# Substitutions in an antibody Fv against RimP

The target is ribosome maturation factor RimP from Vulcanisaeta: MKSSLIQRELKALVDGVLKSLEVKSLRYTRVSVRDSKQGLEVSIKIYLESPIRFNSISEVIKVLTSKYGIAPSDIMIYAPHTRAIKLLFTLKR

The starting Fv, numbered sequentially along each chain: VH: QVQLVQSGAEVKKPGSSVKVSCKASGGTSDNYVIHWVRQAPGQGLEWMGGIYSLNRRIDYNQRFKGRVTITADESTSTAYMELSSLRSEDTAVYYCARADLDGDNELAMEYWGQGTLVTVSS VL: DIVMTQTPLSLSVTPGQPASISCRSSQSLLDDDGYNYLHWYLQKPGQSPQLLIYFASNRYSGVPDRFSGSGSGTDFTLKISRVEAEDVGVYYCMQTFQVPETFGQGTKLEIK

The two are predicted to dock like this:
């Protein structure tokens, strides 16, 4: 699996969920995929101009877990600053 | 390749409004921003605001608060900027510019319209 | 608002000689993921602006390799290794780190 293809797939998936939920606080998303010994390290950064509802994040997580077969307990959530939320996980080989 | 074609030059009286259009052709992205940038004669560039295609979010430069309205018609791939209560200092070239948010140069204004001269005179 | 300050405001260069343009922001443009949200544009006489450099150092497609961008945080530089006649125009830096997006005042490049 190529990193660039997975990166585009993930971005489209996340943007699609946020669009369907009409998340107006969303400015844009950035997806990074890096190859490592454990697999593909995924970082999904969601840039926001105002608060986001938890339901929006939970729907993104549901779609990711369903599509890629990962458990919710394997996804880390992190706020690097006041205008962003990051989702971090690894796709194993 | 995306091409942006703007409406033609306009001459307006103080106190009136102007609406500039920006029609996009080409390109396949459905996740982009259309920005509006103006340039007074002999002056630099000034960002006015932008509209996001994905969620129809609009960001305005607060300097223009209450006078600028940005809209888009997805069926015609056309964005609009309307500036009301025109003053002589609003005489400028108005550009639209597009940033595709699913590429490598996100947020950078990759494509620019040809500019629309708006002249405000009494 | 983030203030972008360019120096010099005007530059006159002999063809074939290097040129350097500085851009300073009133606060850091470096995000936690290592990207500097700083872009460079050229506006040739009578034309719309065109993108040269994005995220401080990445050349846009079709931009000659004599153009290079560098810097991080608050201090950024655009360099032209060998100025050519077609490089005449006004150069702008612009930040997209936060709303409102802001431009520097511009640097006019002329040929001696």
């Amino acid at each position: 699996m190529k990193s660039s293809l997975i990166q585009r797939e993930l971005k489209a998936l996340v943007d699609g969920v946020l669009k369907s939920l009409e998340v107006k606080s969303l400015r844009y998303t950035r997806v990074s995929v890096r190859d490592s010994k454990q697999g593909l390290e995924v970082s999904i950064k969601i840039y926001l101009e105002s608060p986001i509802r938890f339901n929006s994040i939970s729907e993104v997580i549901k779609v990711l877990t369903s599509k890629y077969g990962i458990a919710p307990s394997d996804i880390m959530i992190y706020a690097p600053h006041t205008r962003a939320i990051k989702l971090l996980f690894t796709l194993k080989r | 390749q995306v091409q942006l074609v703007q409406s033609g030059a306009e001459v307006k009286k103080p106190g009136s409004s102007v609406k500039v259009s920006c029609k996009a052709s080409g390109g396949t992205s459905d996740n982009y921003v259309i920005h509006w940038v103006r340039q007074a004669p002999g002056q630099g560039l000034e960002w006015m605001g932008g509209i996001y295609s994905l969620n129809r979010r609009i960001d305005y430069n607060q300097r223009f608060k209450g006078r600028v309205t940005i809209t888009a018609d997805e069926s015609t791939s056309t964005a609009y900027m309307e500036l009301s209560s025109l003053r002589s200092e609003d005489t400028a070239v108005y550009y639209c510019a597009r940033a595709d948010l699913d590429g490598d140069n996100e947020l950078a204004m990759e494509y620019w319209g040809q500019g629309t001269l708006v002249t405000v005179s009494s | 608002d983030i203030v972008m300050t360019q120096t010099p405001l005007s530059l006159s260069v002999t063809p074939g000689q290097p040129a350097s343009i500085s851009c300073r922001s009133s606060q850091s443009l470096l995000d936690d993921d290592g990207y500097n949200y700083l872009h460079w544009y050229l506006q040739k006489p009578g034309q719309s602006p065109q993108l040269l450099i994005y995220f401080a150092s990445n050349r846009y497609s079709g931009v000659p390799d004599r153009f290079s961008g560098s810097g991080s945080g608050t201090d950024f530089t655009l360099k032209i290794s060998r100025v050519e006649a077609e490089d005449v125009g006004v150069y702008y830096c612009m930040q997209t780190f936060q709303v409102p997006e802001t431009f520097g005042q511009g640097t006019k490049l002329e040929i001696k």

Every structure and binding outcome here comes from prediction, and none has been measured.

## VH N31Q/N55D/L107I

Can the VH N31Q/N55D/L107I variant out-bind its parent, the starting design?

Result: No, it is predicted to fall far short. In the parent, VH N31 hydrogen-bonds to target D15, VH N55 to the backbone of target V23 and L26, and VH L107 rests against target Y28. The variant cannot be placed reliably, and no single substitution can be blamed.

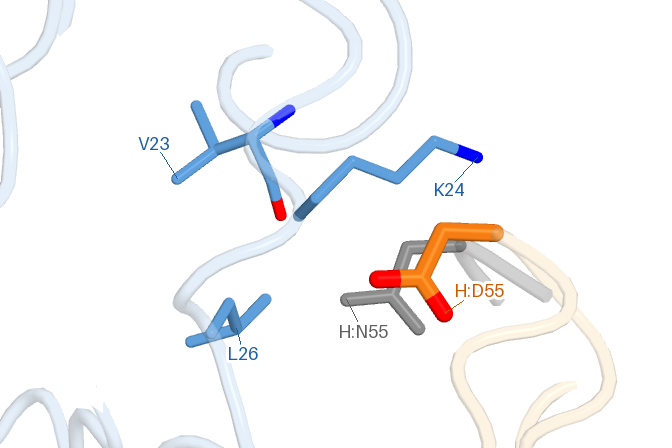
VH N55D, laid onto the parent's pose near target V23, K24 and L26, with the old side chain gray, the new one orange and target residues blue. The close-ups each come from a single predicted structure, whose polar contacts are dashed; a bond that most other predictions lack is treated as absent in the text.

## VH L54Q

Would VH L54Q make the binder better?

Result: Probably not; it looks worse in the prediction. VH L54 lies against target D15 and K19. Polar glutamine may suit their carbon stems less well, though its contacts are uncertain.

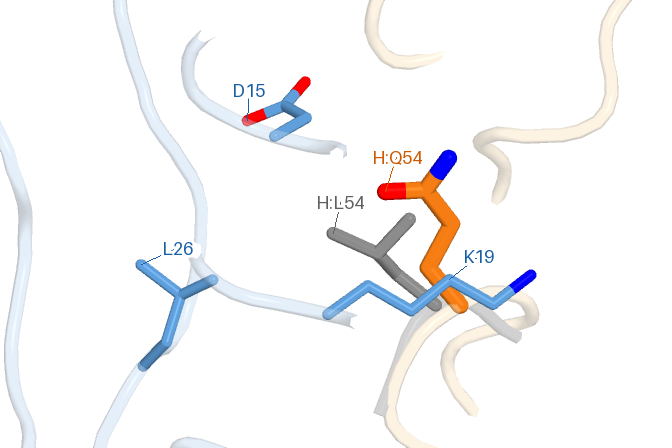
VH L54Q near target D15, K19 and L26.

## VL D31Y

Is the VL D31Y variant a stronger binder than the parent, or a weaker one?

Result: A far weaker one, by prediction. The aspartate forms a salt bridge with target K45 and hydrogen-bonds to target Y47 and H81. No dependable pose emerges with tyrosine, whose bulk and lack of charge probably disrupt this polar network.

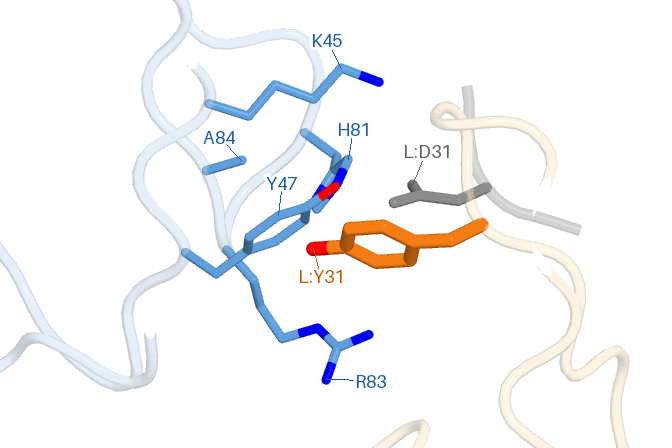
VL D31Y near target K45, Y47 and H81.

## VH N31Q

Can the variant with VH N31Q alone out-bind the parent?

Result: No, it is a predicted tie. The longer amide trades a hydrogen bond to target D15 for one to target K11, while still touching D15. The earlier triple's loss therefore probably involves VH N55D, VH L107I or both.

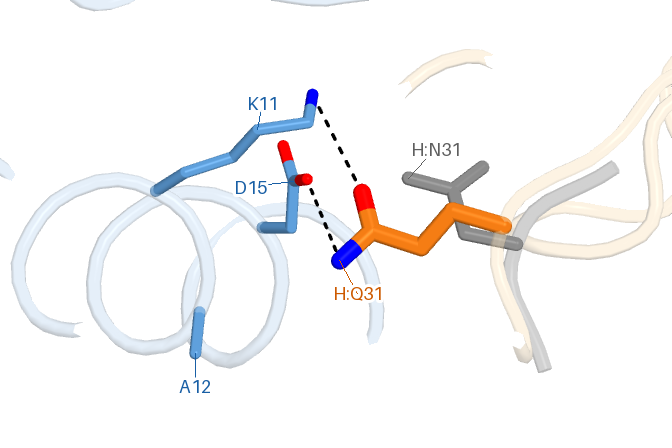
VH N31Q near target K11, A12 and D15.

## VL V99K

Would VL V99K improve the binder?

Result: Probably not; modelled binding is worse. This CDR-L3 valine only grazes target R27 and E49. Lysine might be repelled by R27, but the variant's placement is too uncertain to tell.

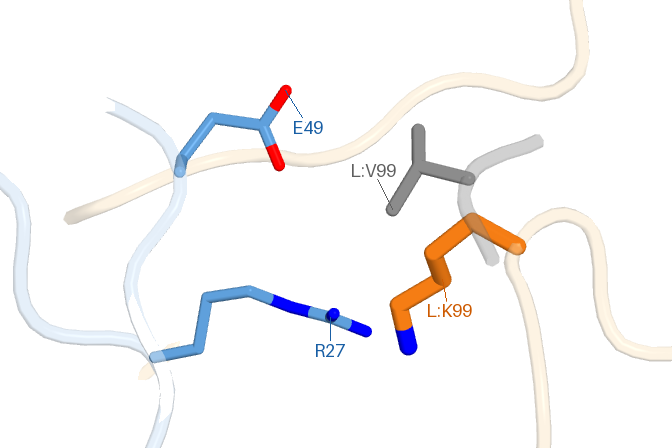
VL V99K near target R27 and E49.

## VH Y52W/N55Y/D102W

Does VH Y52W/N55Y/D102W give a stronger binder or a weaker one?

Result: A much weaker one is predicted. In the parent, VH Y52 lies against target R27 and hydrogen-bonds to it, VH N55 holds the target backbone, and VH D102 brushes target K11. The variant has no trustworthy pose. Larger rings may crowd the site, but their effects cannot be separated.

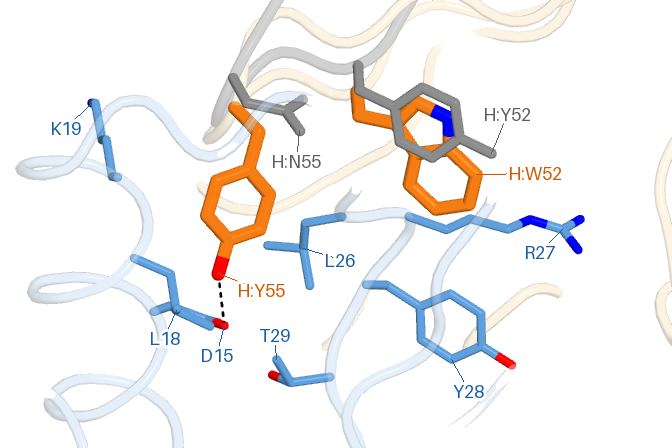
VH Y52W/N55Y near target K19, L26, R27 and Y28.

## VL D31H

Can the VL D31H variant out-bind the parent?

Result: No, its computed binding falls short. Histidine costs less than tyrosine but also leaves the pose unresolved. Both remove the negative charge facing target K45, which suggests that the charge matters.

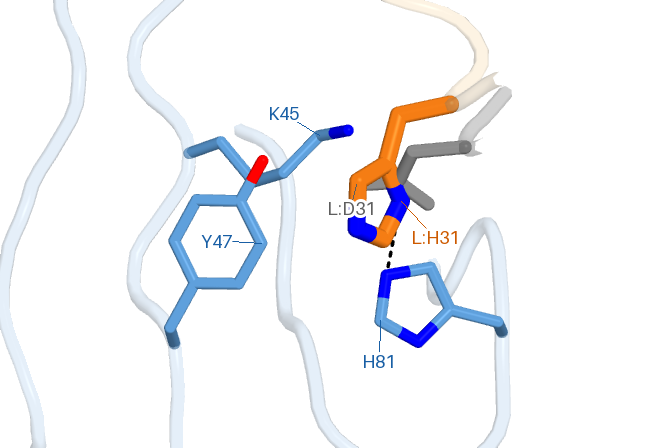
VL D31H near target K45, Y47 and H81.

## VH E110T

Would VH E110T make the binder better?

Result: Probably not; predicted binding looks unchanged. Neither glutamate nor threonine keeps contact with the target from this CDR-H3 position, so the charge seems dispensable.

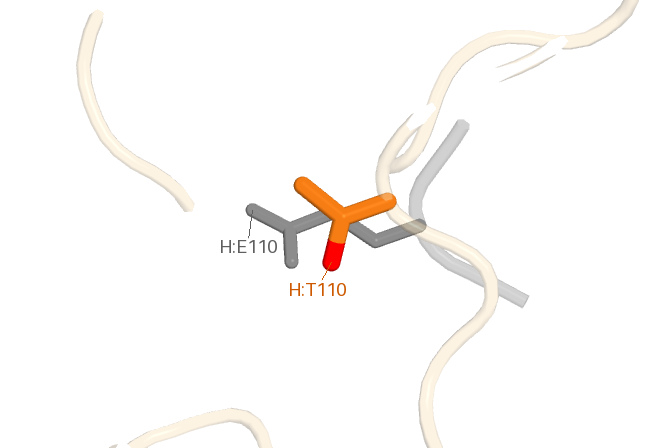
VH E110T, with no target residue close enough to draw.

## VL Y37A

Which better describes the VL Y37A variant: stronger than the parent, or weaker?

Result: Stronger, by prediction, and it becomes the parent. Alanine gives up this CDR-L1 tyrosine's hydrogen bonds to target Y28 and Y47. In exchange, VH L101 and E106 settle against target Y28, and E106 hydrogen-bonds to it. Removing the ring may let CDR-H3 close around Y28.

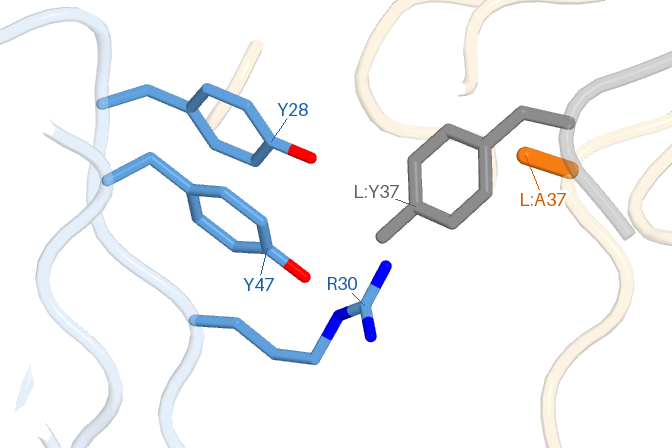
VL Y37A near target Y28, R30 and Y47.

## VH R57F

Can the VH R57F variant out-bind this new parent?

Result: Yes, it is predicted to, and the substitution is kept. The CDR-H2 arginine hydrogen-bonds to the backbone of target K24 and touches target E49. Phenylalanine lies against both target R27 and E49. A flat, neutral ring may be a better neighbor for positively charged R27, enough to offset hydrogen bonds lost from VH N55 to target K24 and from VH E106 to target Y28.

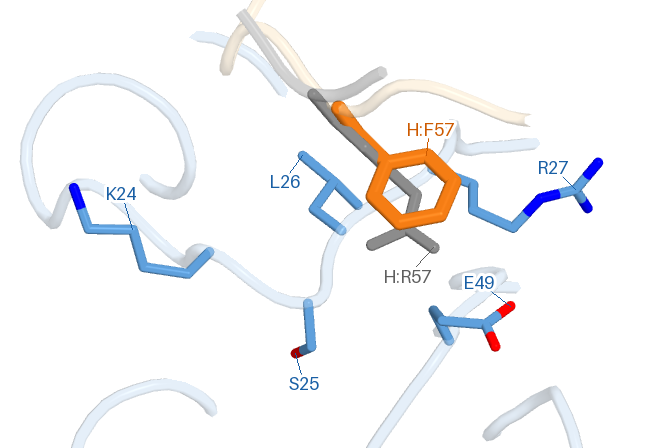
VH R57F near target K24, R27 and E49.

## VH F57N

Would VH F57N improve the binder?

Result: Probably not; it looks far worse in the model. Asparagine touches target K24 and hydrogen-bonds to the backbone of target K24 and L26, but abandons the packing against target R27 and E49. Covering that pair appears to be worth more than the added hydrogen bonds.

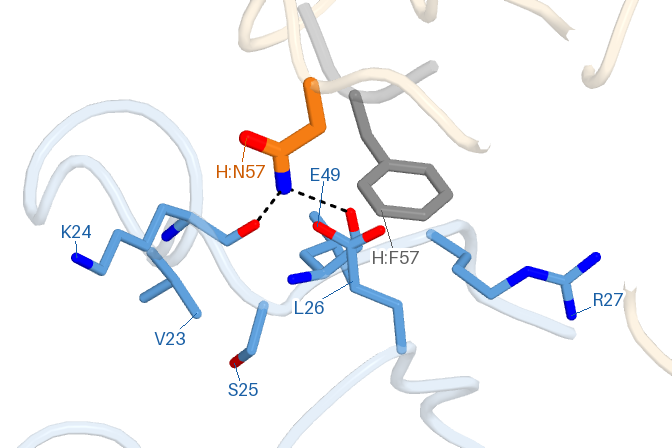
VH F57N near target K24, L26, R27 and E49.

## VL Y60A

Is the VL Y60A variant stronger than the parent, or weaker?

Result: Neither; it is expected to bind equivalently, and the parent stays. This CDR-L2 position makes no lasting target contact with either side chain.

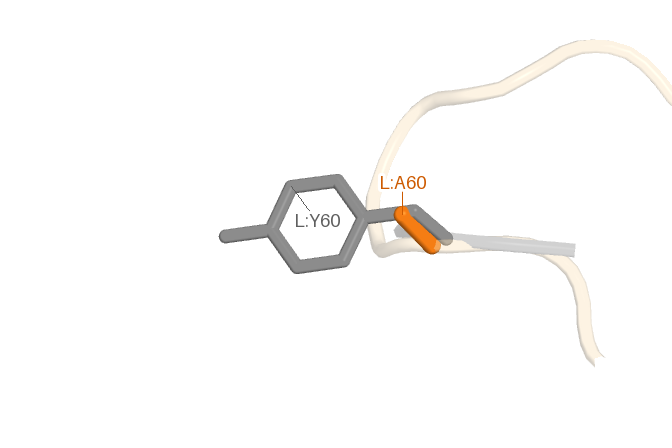
VL Y60A, with no target residue within drawing range.

## VH N105S with VL L30V/Y60A

Can the variant combining VH N105S and VL L30V/Y60A out-bind the parent?

Result: Yes, by prediction it can, and all three carry forward. None of these positions holds the target before or after, so the effect seems indirect. VH N31 switches its hydrogen bond from target D15 to the backbone of target R27, VH L54 meets target L26, and VH N55 leans on target K24. A like-charge approach between VH D59 and target E49 disappears, as does VH L107's contact with target Y28. VL Y60A alone is neutral, but the gain cannot be assigned to any one substitution.

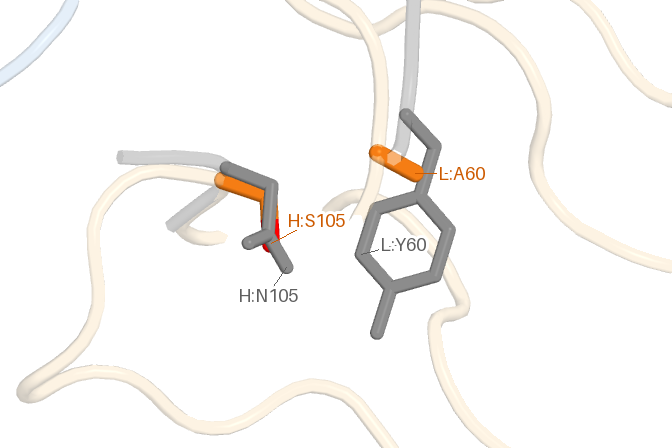
VH N105S and VL Y60A, with no target residue near enough to show.

## VH F57R/D102V/E110P

Would VH F57R/D102V/E110P make the binder better?

Result: Probably not; computed binding is far worse. VH F57 covers target S25, R27 and E49. Arginine gains a salt bridge with E49, but leaves S25 and brings positive charge close to R27. VH N31 and N55 also lose hydrogen bonds to the target backbone. VH position 102 still only skims target K11, and VH P110 makes no stable contact. Repulsion may contribute, as may proline's constraint on CDR-H3.

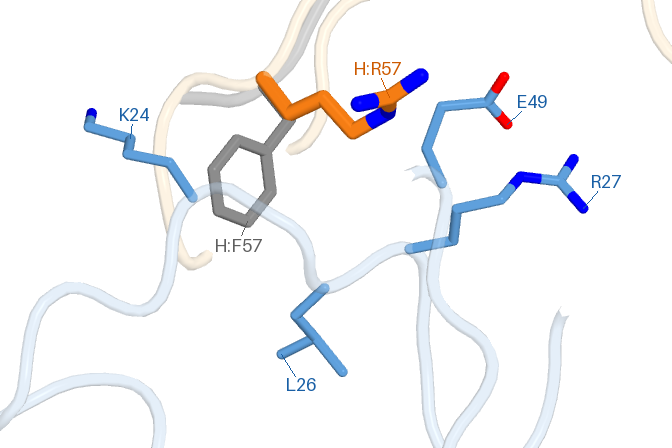
VH F57R near target K24, L26, R27 and E49, with the parent laid onto the new pose.

## VH F57H/L101Q with VL Y35Q

Does VH F57H/L101Q with VL Y35Q give a stronger binder or a weaker one?

Result: A weaker one, as modelled. VH H57 still meets target R27 and E49, but not S25. VH Q101 loses leucine's packing against target Y28 and its backbone hydrogen bond to target K11. VL Y35 rests on target M1 and R30 and hydrogen-bonds to target S32, whereas glutamine hardly reaches R30. The pose shifts, and the cost plausibly reflects lost packing at any of these sites.

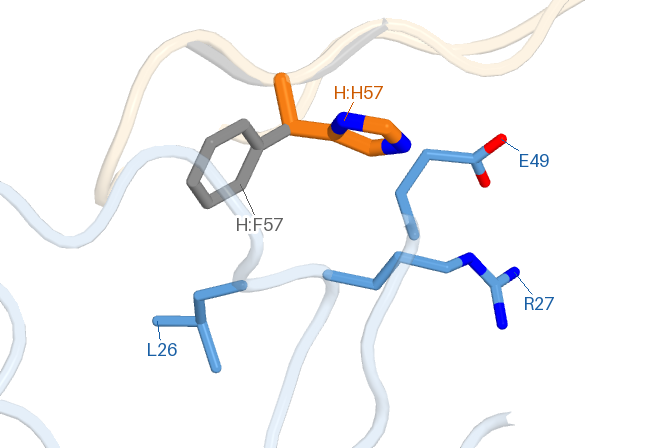
VH F57H near target L26, R27 and E49, with the parent laid onto the new pose.

## VH N31T

Can the VH N31T variant out-bind the parent?

Result: No, it is predicted to fall short. Asparagine hydrogen-bonds to the backbone of target R27, while threonine merely brushes target K19. VH N55 also loses its hold on target V23 and K24. Since glutamine is tolerated in the starting design, this position may need an amide's reach.

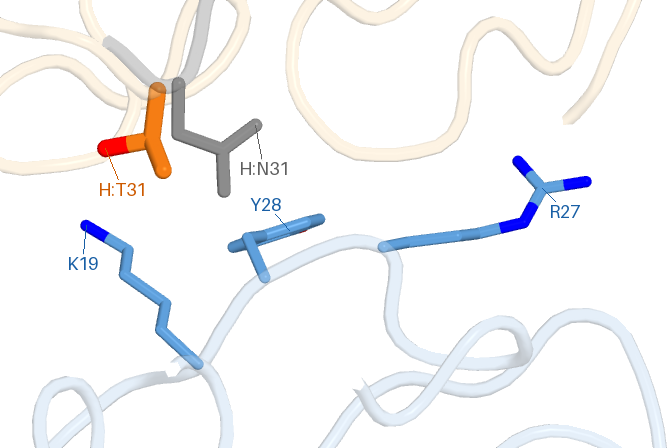
VH N31T near target K19, R27 and Y28.

## What this target wants from a binder

The best design carries VH R57F/N105S and VL L30V/Y37A/Y60A. It has a confidently modelled interface and is predicted to bind far better than the start.

Its sequence: VH: QVQLVQSGAEVKKPGSSVKVSCKASGGTSDNYVIHWVRQAPGQGLEWMGGIYSLNRFIDYNQRFKGRVTITADESTSTAYMELSSLRSEDTAVYYCARADLDGDSELAMEYWGQGTLVTVSS VL: DIVMTQTPLSLSVTPGQPASISCRSSQSLVDDDGYNALHWYLQKPGQSPQLLIYFASNRASGVPDRFSGSGSGTDFTLKISRVEAEDVGVYYCMQTFQVPETFGQGTKLEIK

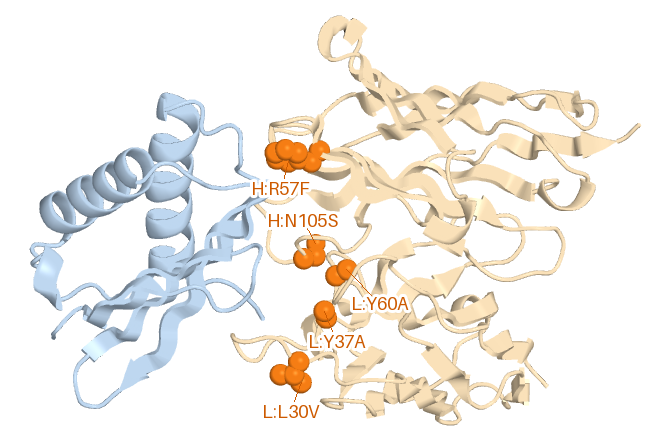
The final complex, with the target pale blue, the binder pale orange and side chains that differ from the start as orange spheres.

Along target V23 to R27, the predictions favor amides that can bond to backbone, at VH N31 and N55, beside nonpolar packing from VH Y52, L54 and F57. Phenylalanine is the best residue tried at VH 57, where it covers target S25, R27 and E49.

Around target Y28, they favor a small residue at VL 37, with VH L101 and E106 supplying the packing. VL Y35 covers target M1 and R30, though it is never tested alone.

They also favor acids facing the target's basic residues. In the final model, VL D31, D32 and D33 together engage target R30, K45 and K86, while VH D30, D59 and E106 pair with target K19, R27 and R30, respectively. Of these, only VL D31 is probed directly.

The predictions argue against rings in place of VL D31, lysine at VL 99, threonine at VH 31, glutamine at VH 54, and trading the ring at VH 57 for a small polar side chain, even one that adds hydrogen bonds.